The target was a type II toxin-antitoxin system VapC family toxin from Methanoregula.

Target sequence: MAAGSGSDATIFIDANILLNTIFNSGKQSAGCTRFLEEADAGVFPTATSVIVLNEVLHRLIIASVVSSSGIAPESAVHQIKLHPELVREAGAVWEVMEDIRSIRSMKVYGISPATLERSLAIMQEWGLLGNDALHVACMAEHSIGMIATYDRDFSRVSSIKIRKPVETV

Starting binder: SNEARRRRYAAALRDYLREAEEEGRIATAITIRYLLAVLALATDRALDRVLEQISRTLGRLFPEFDAAAVERQ

In silico complex, binder last:
Amino acid sequence: MAAGSGSDATIFIDANILLNTIFNSGKQSAGCTRFLEEADAGVFPTATSVIVLNEVLHRLIIASVVSSSGIAPESAVHQIKLHPELVREAGAVWEVMEDIRSIRSMKVYGISPATLERSLAIMQEWGLLGNDALHVACMAEHSIGMIATYDRDFSRVSSIKIRKPVETV
Amino acid sequence: SNEARRRRYAAALRDYLREAEEEGRIATAITIRYLLAVLALATDRALDRVLEQISRTLGRLFPEFDAAAVERQ
Repeated sequence: MAAGSGSDATIFIDANILLNTIFNSGKQSAGCTRFLEEADAGVFPTATSVIVLNEVLHRLIIASVVSSSGIAPESAVHQIKLHPELVREAGAVWEVMEDIRSIRSMKVYGISPATLERSLAIMQEWGLLGNDALHVACMAEHSIGMIATYDRDFSRVSSIKIRKPVETV
Repeated sequence: SNEARRRRYAAALRDYLREAEEEGRIATAITIRYLLAVLALATDRALDRVLEQISRTLGRLFPEFDAAAVERQ
């Protein structure tokens, strides 16, 4: 068991790390899988936010409809509107979310109005949009200076570092 | 039949899920649970694509996986 030394900086997990792991369809998938297993083993502490988890849930439901029914991804939201039982029947996908929440050492932070106010300043200063600005705001609220992501837009923010999980050598 | 194929692939997924859980491979287990969820929702029309997705993913996660063996059962 890793001792609680306090020397390991917390790493914020962006949605693409979780999605690459679960979809397992790209060259980054093995690196993301290893990264999450190391986090679960306590190699380093991690955090994420409810906004990240909501993004993952949304993408998992959409992808499951696309995969299971064979429709075009751009049609999936429309099909769900016509057939809302698709959301109700996706309960097993929601169980996947419970498993994600069980990753040890991963804290999940809420988003407050203060987080939103901070994100507006981040948009103005660094040009990040939407959820990306909220991630940085959440990180700042919790003194987190590193984000695990493949989104290069975060490199605009000089106060944070990017960790890109890598495949085994 | 499609029902038999669903049963065979679900059984394979559950066996690998147990292996991943016993080995503490949480991220792998999460991925397998997602595949079980997709398989459970798959229509007959989508089944071939879903089984192909499952086979590719298990092949990446488990060196011993043999899709032909699952299909032959």

All structures were computed rather than measured, so every effect on binding is a prediction.

## Trial 1: R25M

R25M gave a binder likely on par with the starting design, which remained the running best. The binder's loop residue Arg25 had rested against target Glu37, which methionine only grazed, suggesting that this contact mattered little.

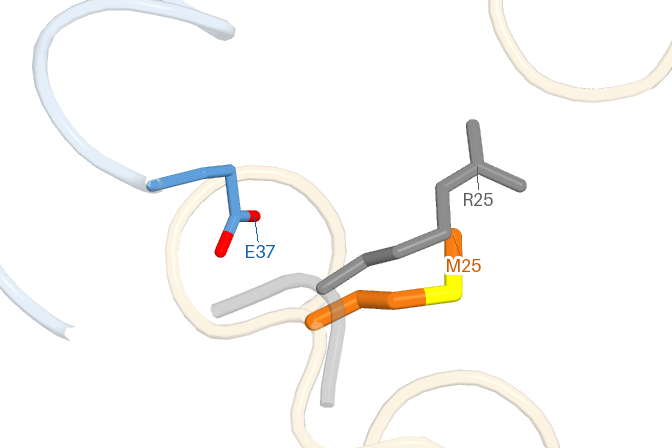
R25M near target Glu37, with the old side chain gray, the new one orange and target residues blue. In every panel, a dashed line is a polar contact in that particular model; some don't hold up in repeat predictions, and the text doesn't count them.

## Trial 2: R33L and A46G

With R33L and A46G, the target was predicted to be engaged far worse than by the running best. In binder helix 2, Leu33 still touched target Asp99 but lacked arginine's salt bridge. In helix 3, Gly46 gave up most of alanine's packing against target Ser68 and Ser69, and binder Thr43 lost its backbone hydrogen bond to Ser68. Either substitution could have been responsible.

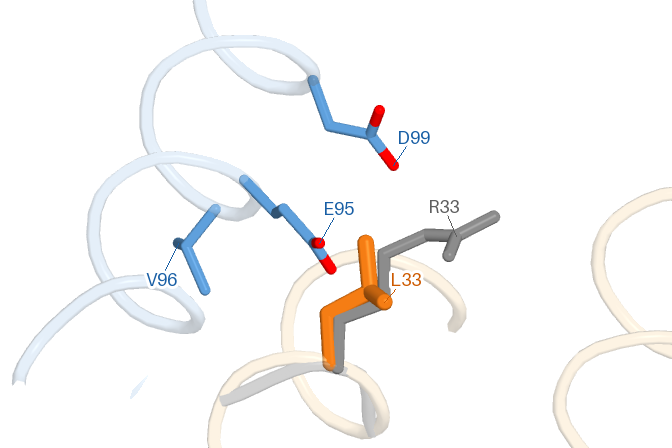
R33L with target Glu95, Val96 and Asp99.

## Trial 3: G24S and L41R

G24S with L41R was predicted to enhance affinity and became the running best. Binder Ser24, like glycine, only brushed target Asp40. In helix 2, Leu41 had lain against target Glu89, whereas arginine hydrogen-bonded to target Ser64 and the Leu86 backbone. These bonds plausibly explained the gain, although neither substitution was tested alone.

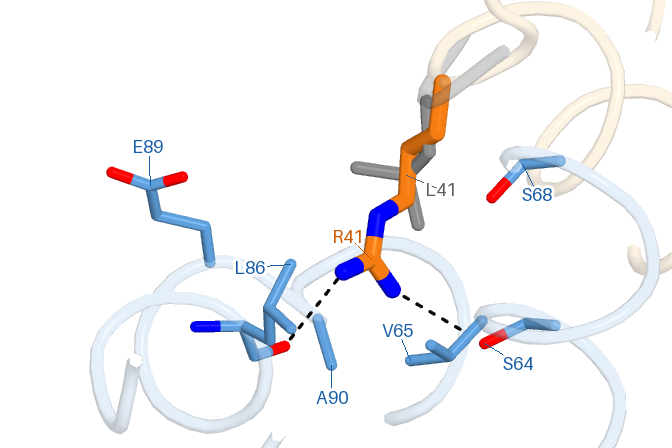
L41R with target Ser64, Leu86 and Glu89.

## Trial 4: A29T

With A29T, computed binding came out far weaker than for the running best. Ala29, in binder helix 2, had no steady target contact; threonine grazed target Thr33, and the binder adopted a different pose. Contacts alone did not explain the loss, though a β-branched residue may have disturbed the helix.

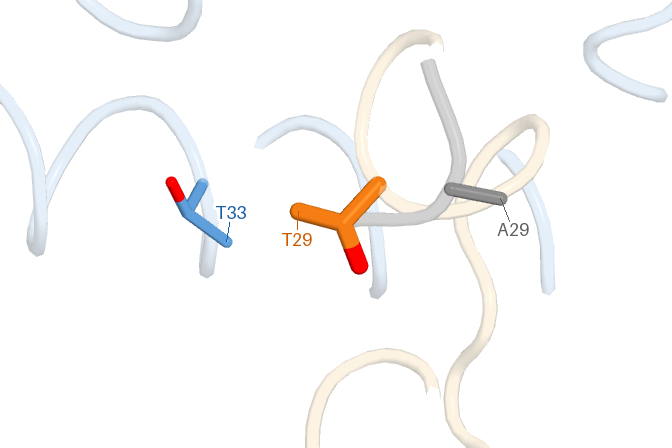
A29T near target Thr33.

## Trial 5: Y34F

Y34F likely left the binder level with the running best and was not retained. Phenylalanine preserved the helix 2 ring's packing against target Ile22, Phe23 and Leu60 but lost the hydrogen bond to the target's Ser64 backbone. Binder Thr57 and Arg60 gained hydrogen bonds to target Asn24. The hydroxyl thus appeared dispensable on this hydrophobic patch.

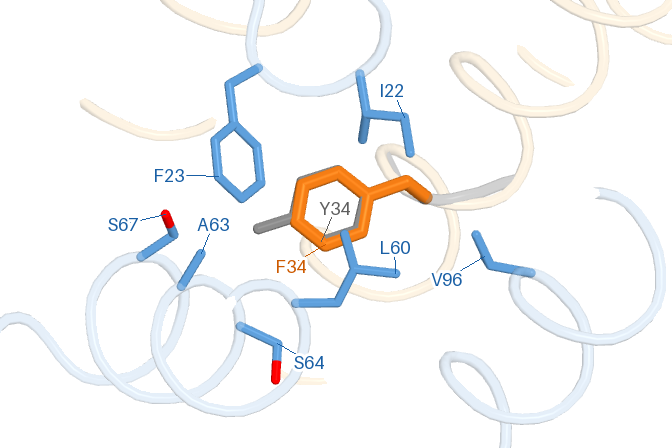
Y34F with target Ile22, Phe23, Leu60 and Ser64.

## Trial 6: A46E

With A46E in place, predicted engagement was far worse than for the running best. Binder Ala46 had sat against target Ser68 and Ser69, and the variant could not be placed reliably. A long, charged side chain probably did not fit there.

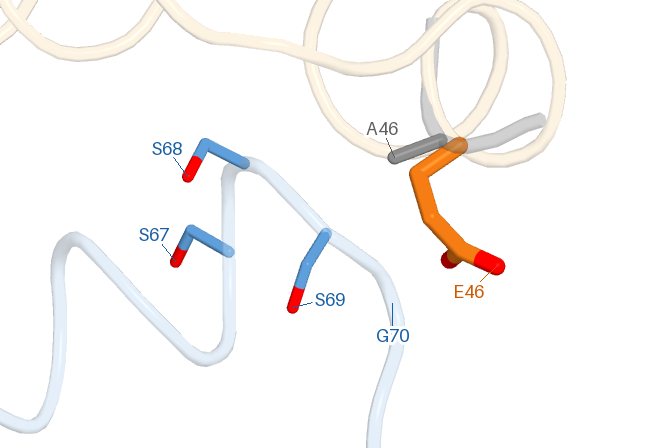
A46E, overlaid on the earlier pose, near target Ser68 and Ser69.

## Trial 7: A29T and R33F

A29T with R33F was predicted to reduce affinity sharply. Binder Thr29, like alanine, made no steady contact, while Phe33 exchanged the salt bridge with target Asp99 for packing against target Asn24. Binder Thr28 and Arg41 lost hydrogen bonds to target Glu37 and Ser64, respectively. Since A29T alone had been very damaging, little could be concluded about phenylalanine.

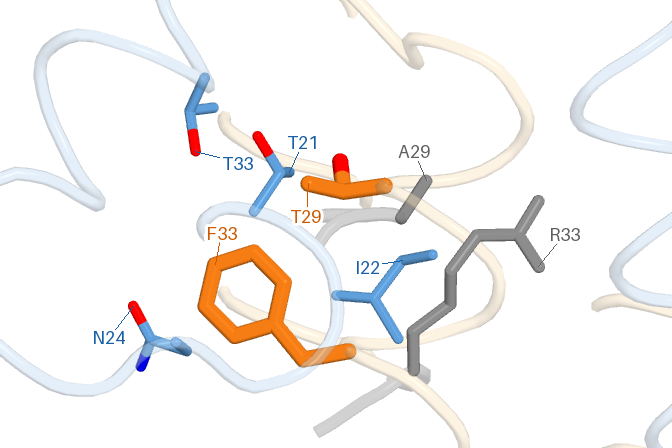
R33F and A29T near target Asn24 and Thr33, with the old binder overlaid on the new pose.

## Trial 8: R41L and T57Y

With R41L and T57Y, modelled binding was far weaker than for the running best. Binder Leu41 could not make arginine's hydrogen bonds and only skimmed target Ser64 and Ser68. In helix 3, Tyr57 kept threonine's contact with target Asn24 and added packing and a hydrogen bond to target Phe23. Losing arginine may have outweighed these additions, or tyrosine may itself have been costly.

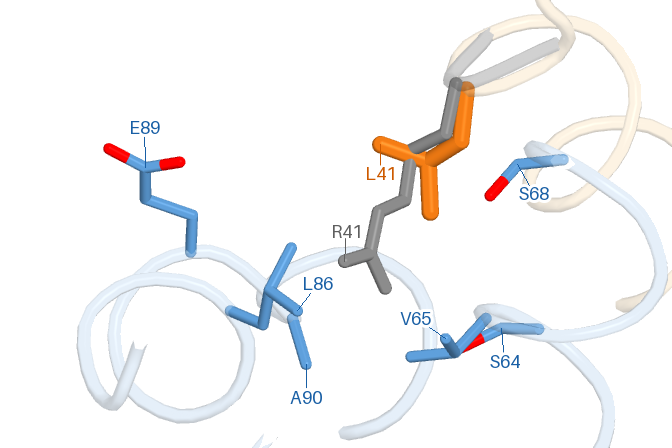
R41L with target Ser64, Ser68 and Leu86.

## Trial 9: V38K and R41T

V38K and R41T likely made a poorer binder than the running best. In binder helix 2, Val38 had nestled against target Ser64 and Ser67, whereas lysine hardly reached Ser67. The shorter Thr41 hydrogen-bonded to Ser67 instead of target Ser64 and Leu86. Both changes may have contributed.

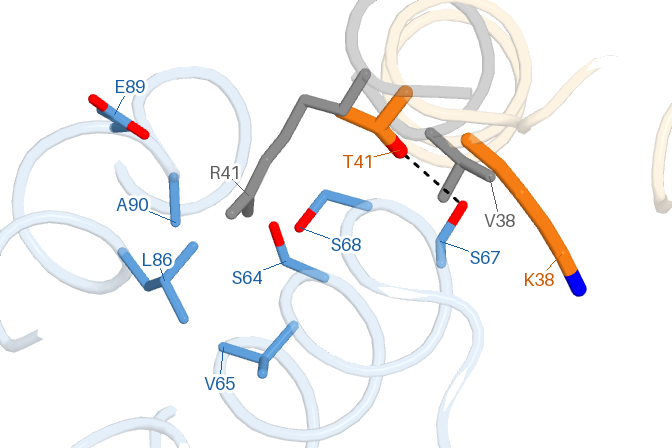
V38K and R41T with target Ser64, Ser67 and Leu86.

## Trial 10: R25E and V38T

With R25E and V38T, the target was predicted to be engaged worse than by the running best. Binder Glu25 largely lost arginine's contact with target Glu37, perhaps through charge repulsion. Binder Thr38, though shaped like valine, retained only marginal contact with target Ser67, hinting that a nonpolar side chain fitted better. The effects could not be separated.

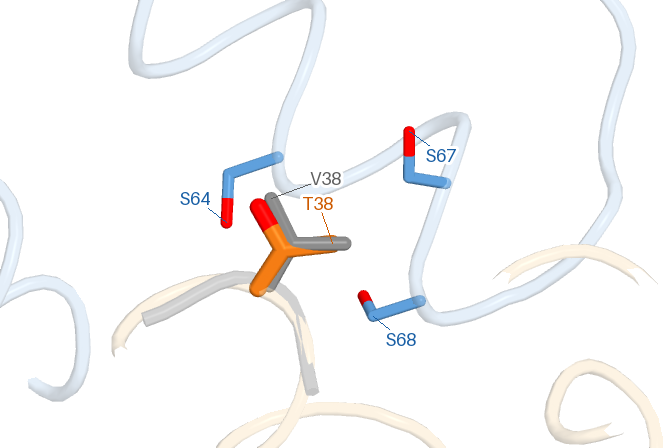
V38T with target Ser64, Ser67 and Ser68.

## Trial 11: I30M

I30M was predicted to enhance affinity and was carried forward as the running best. In binder helix 2, methionine kept isoleucine's contacts with target Ile22, Asp99 and Ile100 but exchanged Ile103 for Val96. Binder Ile26 gained contact with target Asp99 and Ser102, although binder Arg41 lost its bond to target Ser64. The flexible, unbranched side chain probably fitted this largely hydrophobic site better.

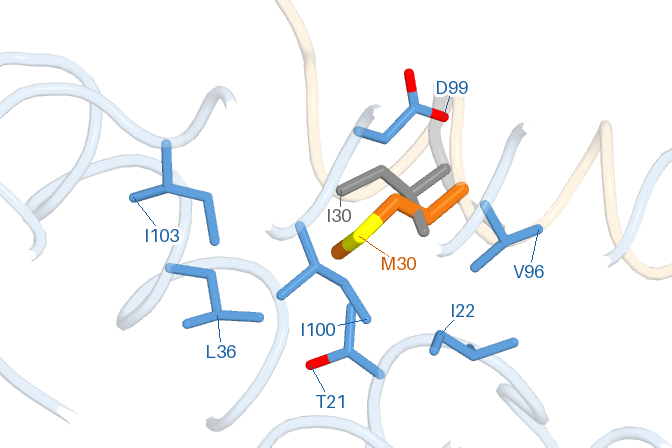
I30M with target Ile22, Val96, Ile100 and Ile103.

## Trial 12: A27M and R41Y

With A27M and R41Y, computed binding came out weaker than for the running best. Early in binder helix 2, Met27 reached target Thr21 and Leu36 but lost alanine's backbone hydrogen bond to target Glu37, and neighbouring Ile26 shed contacts. Binder Tyr41 kept arginine's bond to the target's Leu86 backbone but not to that of Glu89. Added bulk at either position may have unseated the helix.

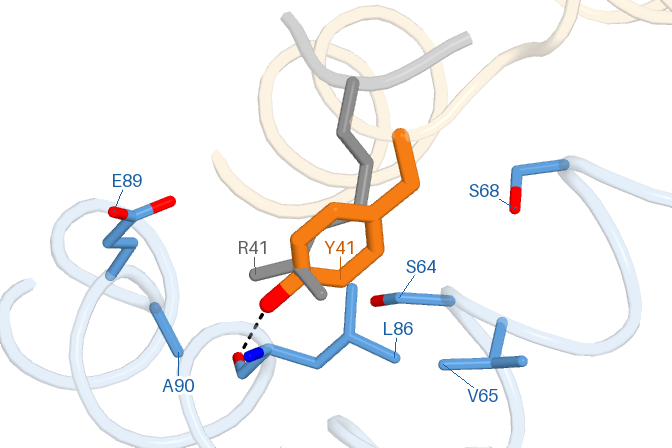
R41Y with target Ser64, Leu86 and Glu89.

## Trial 13: R33F and L61I

R33F with L61I likely improved the binder and became the running best. Binder Phe33 gave up salt bridges to target Glu95 and Asp99 but still lay against both and reached target Ala92. In helix 3, Ile61, like leucine, scarcely touched target Asn24. Ring packing was the more evident, though unisolated, explanation, and A29T now seemed the likelier cause of the loss in trial 7.

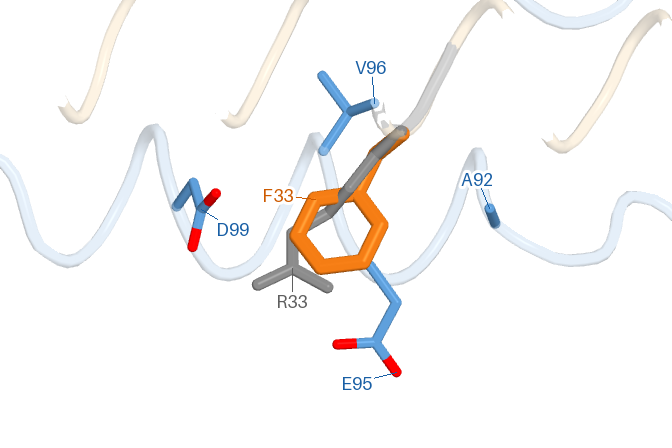
R33F with target Ala92, Glu95 and Asp99.

## Trial 14: A29L and R41F

With A29L and R41F, predicted engagement was far worse than for the running best. Binder Leu29, like alanine, only brushed target Asp99. Binder Phe41 lay against target Glu89 and Ala90 but lost arginine's contact with Leu86 and its bond to the Glu89 backbone. Either the missing donor or the larger residue at binder position 29 could have been responsible.

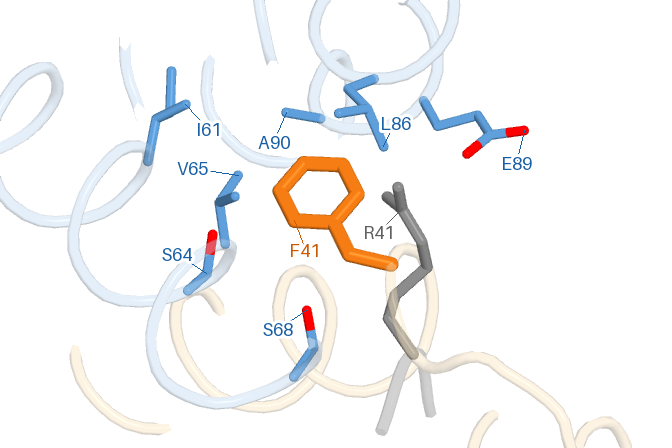
R41F with target Leu86, Glu89 and Ala90.

## Trial 15: A27D

A27D was predicted to reduce affinity greatly, and no dependable pose emerged. Binder Ala27 had fitted against target Thr33 and Glu37, hydrogen-bonding to the latter through its backbone. Aspartate probably crowded this site and repelled the glutamate.

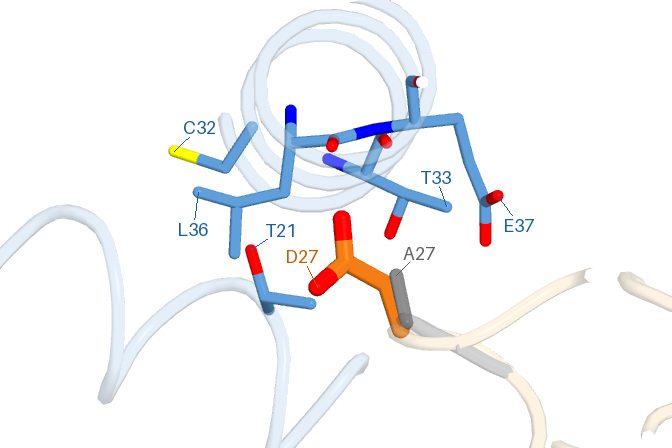
A27D, overlaid on the earlier pose, near target Thr33 and Glu37.

## Interface requirements

The best design, from trial 13, carried G24S, I30M, R33F, L41R and L61I and was predicted to bind far better than the starting design.

Final binder: SNEARRRRYAAALRDYLREAEEESRIATAMTIFYLLAVLARATDRALDRVLEQISRTLGRIFPEFDAAAVERQ

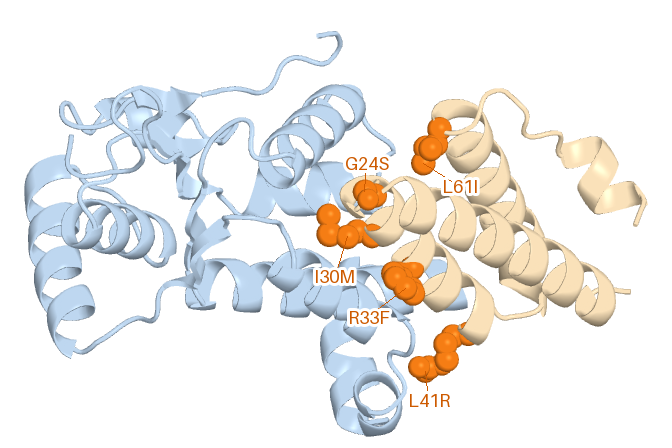
The final complex, with the target pale blue, the binder pale orange and substituted side chains as orange spheres.

Binder helix 2 carried most of the interface. The predictions favored methionine at position 30 against target Val96 and Ile100, and either tyrosine or phenylalanine at 34 against target Ile22, Phe23 and Leu60. Paired substitutions also pointed to phenylalanine at binder position 33, valine at 38 and arginine at 41, which hydrogen-bonded to the target backbone. Flanking hydrogen bonds joined the binder's Ile26 and Ala27 backbone to target Glu37, binder Thr43 to target Ser68, and binder Arg60 to target Asn24.

The predictions also favored keeping alanine at binder positions 27, 29 and 46, and above all avoiding acidic side chains at 27 and 46 and threonine at 29.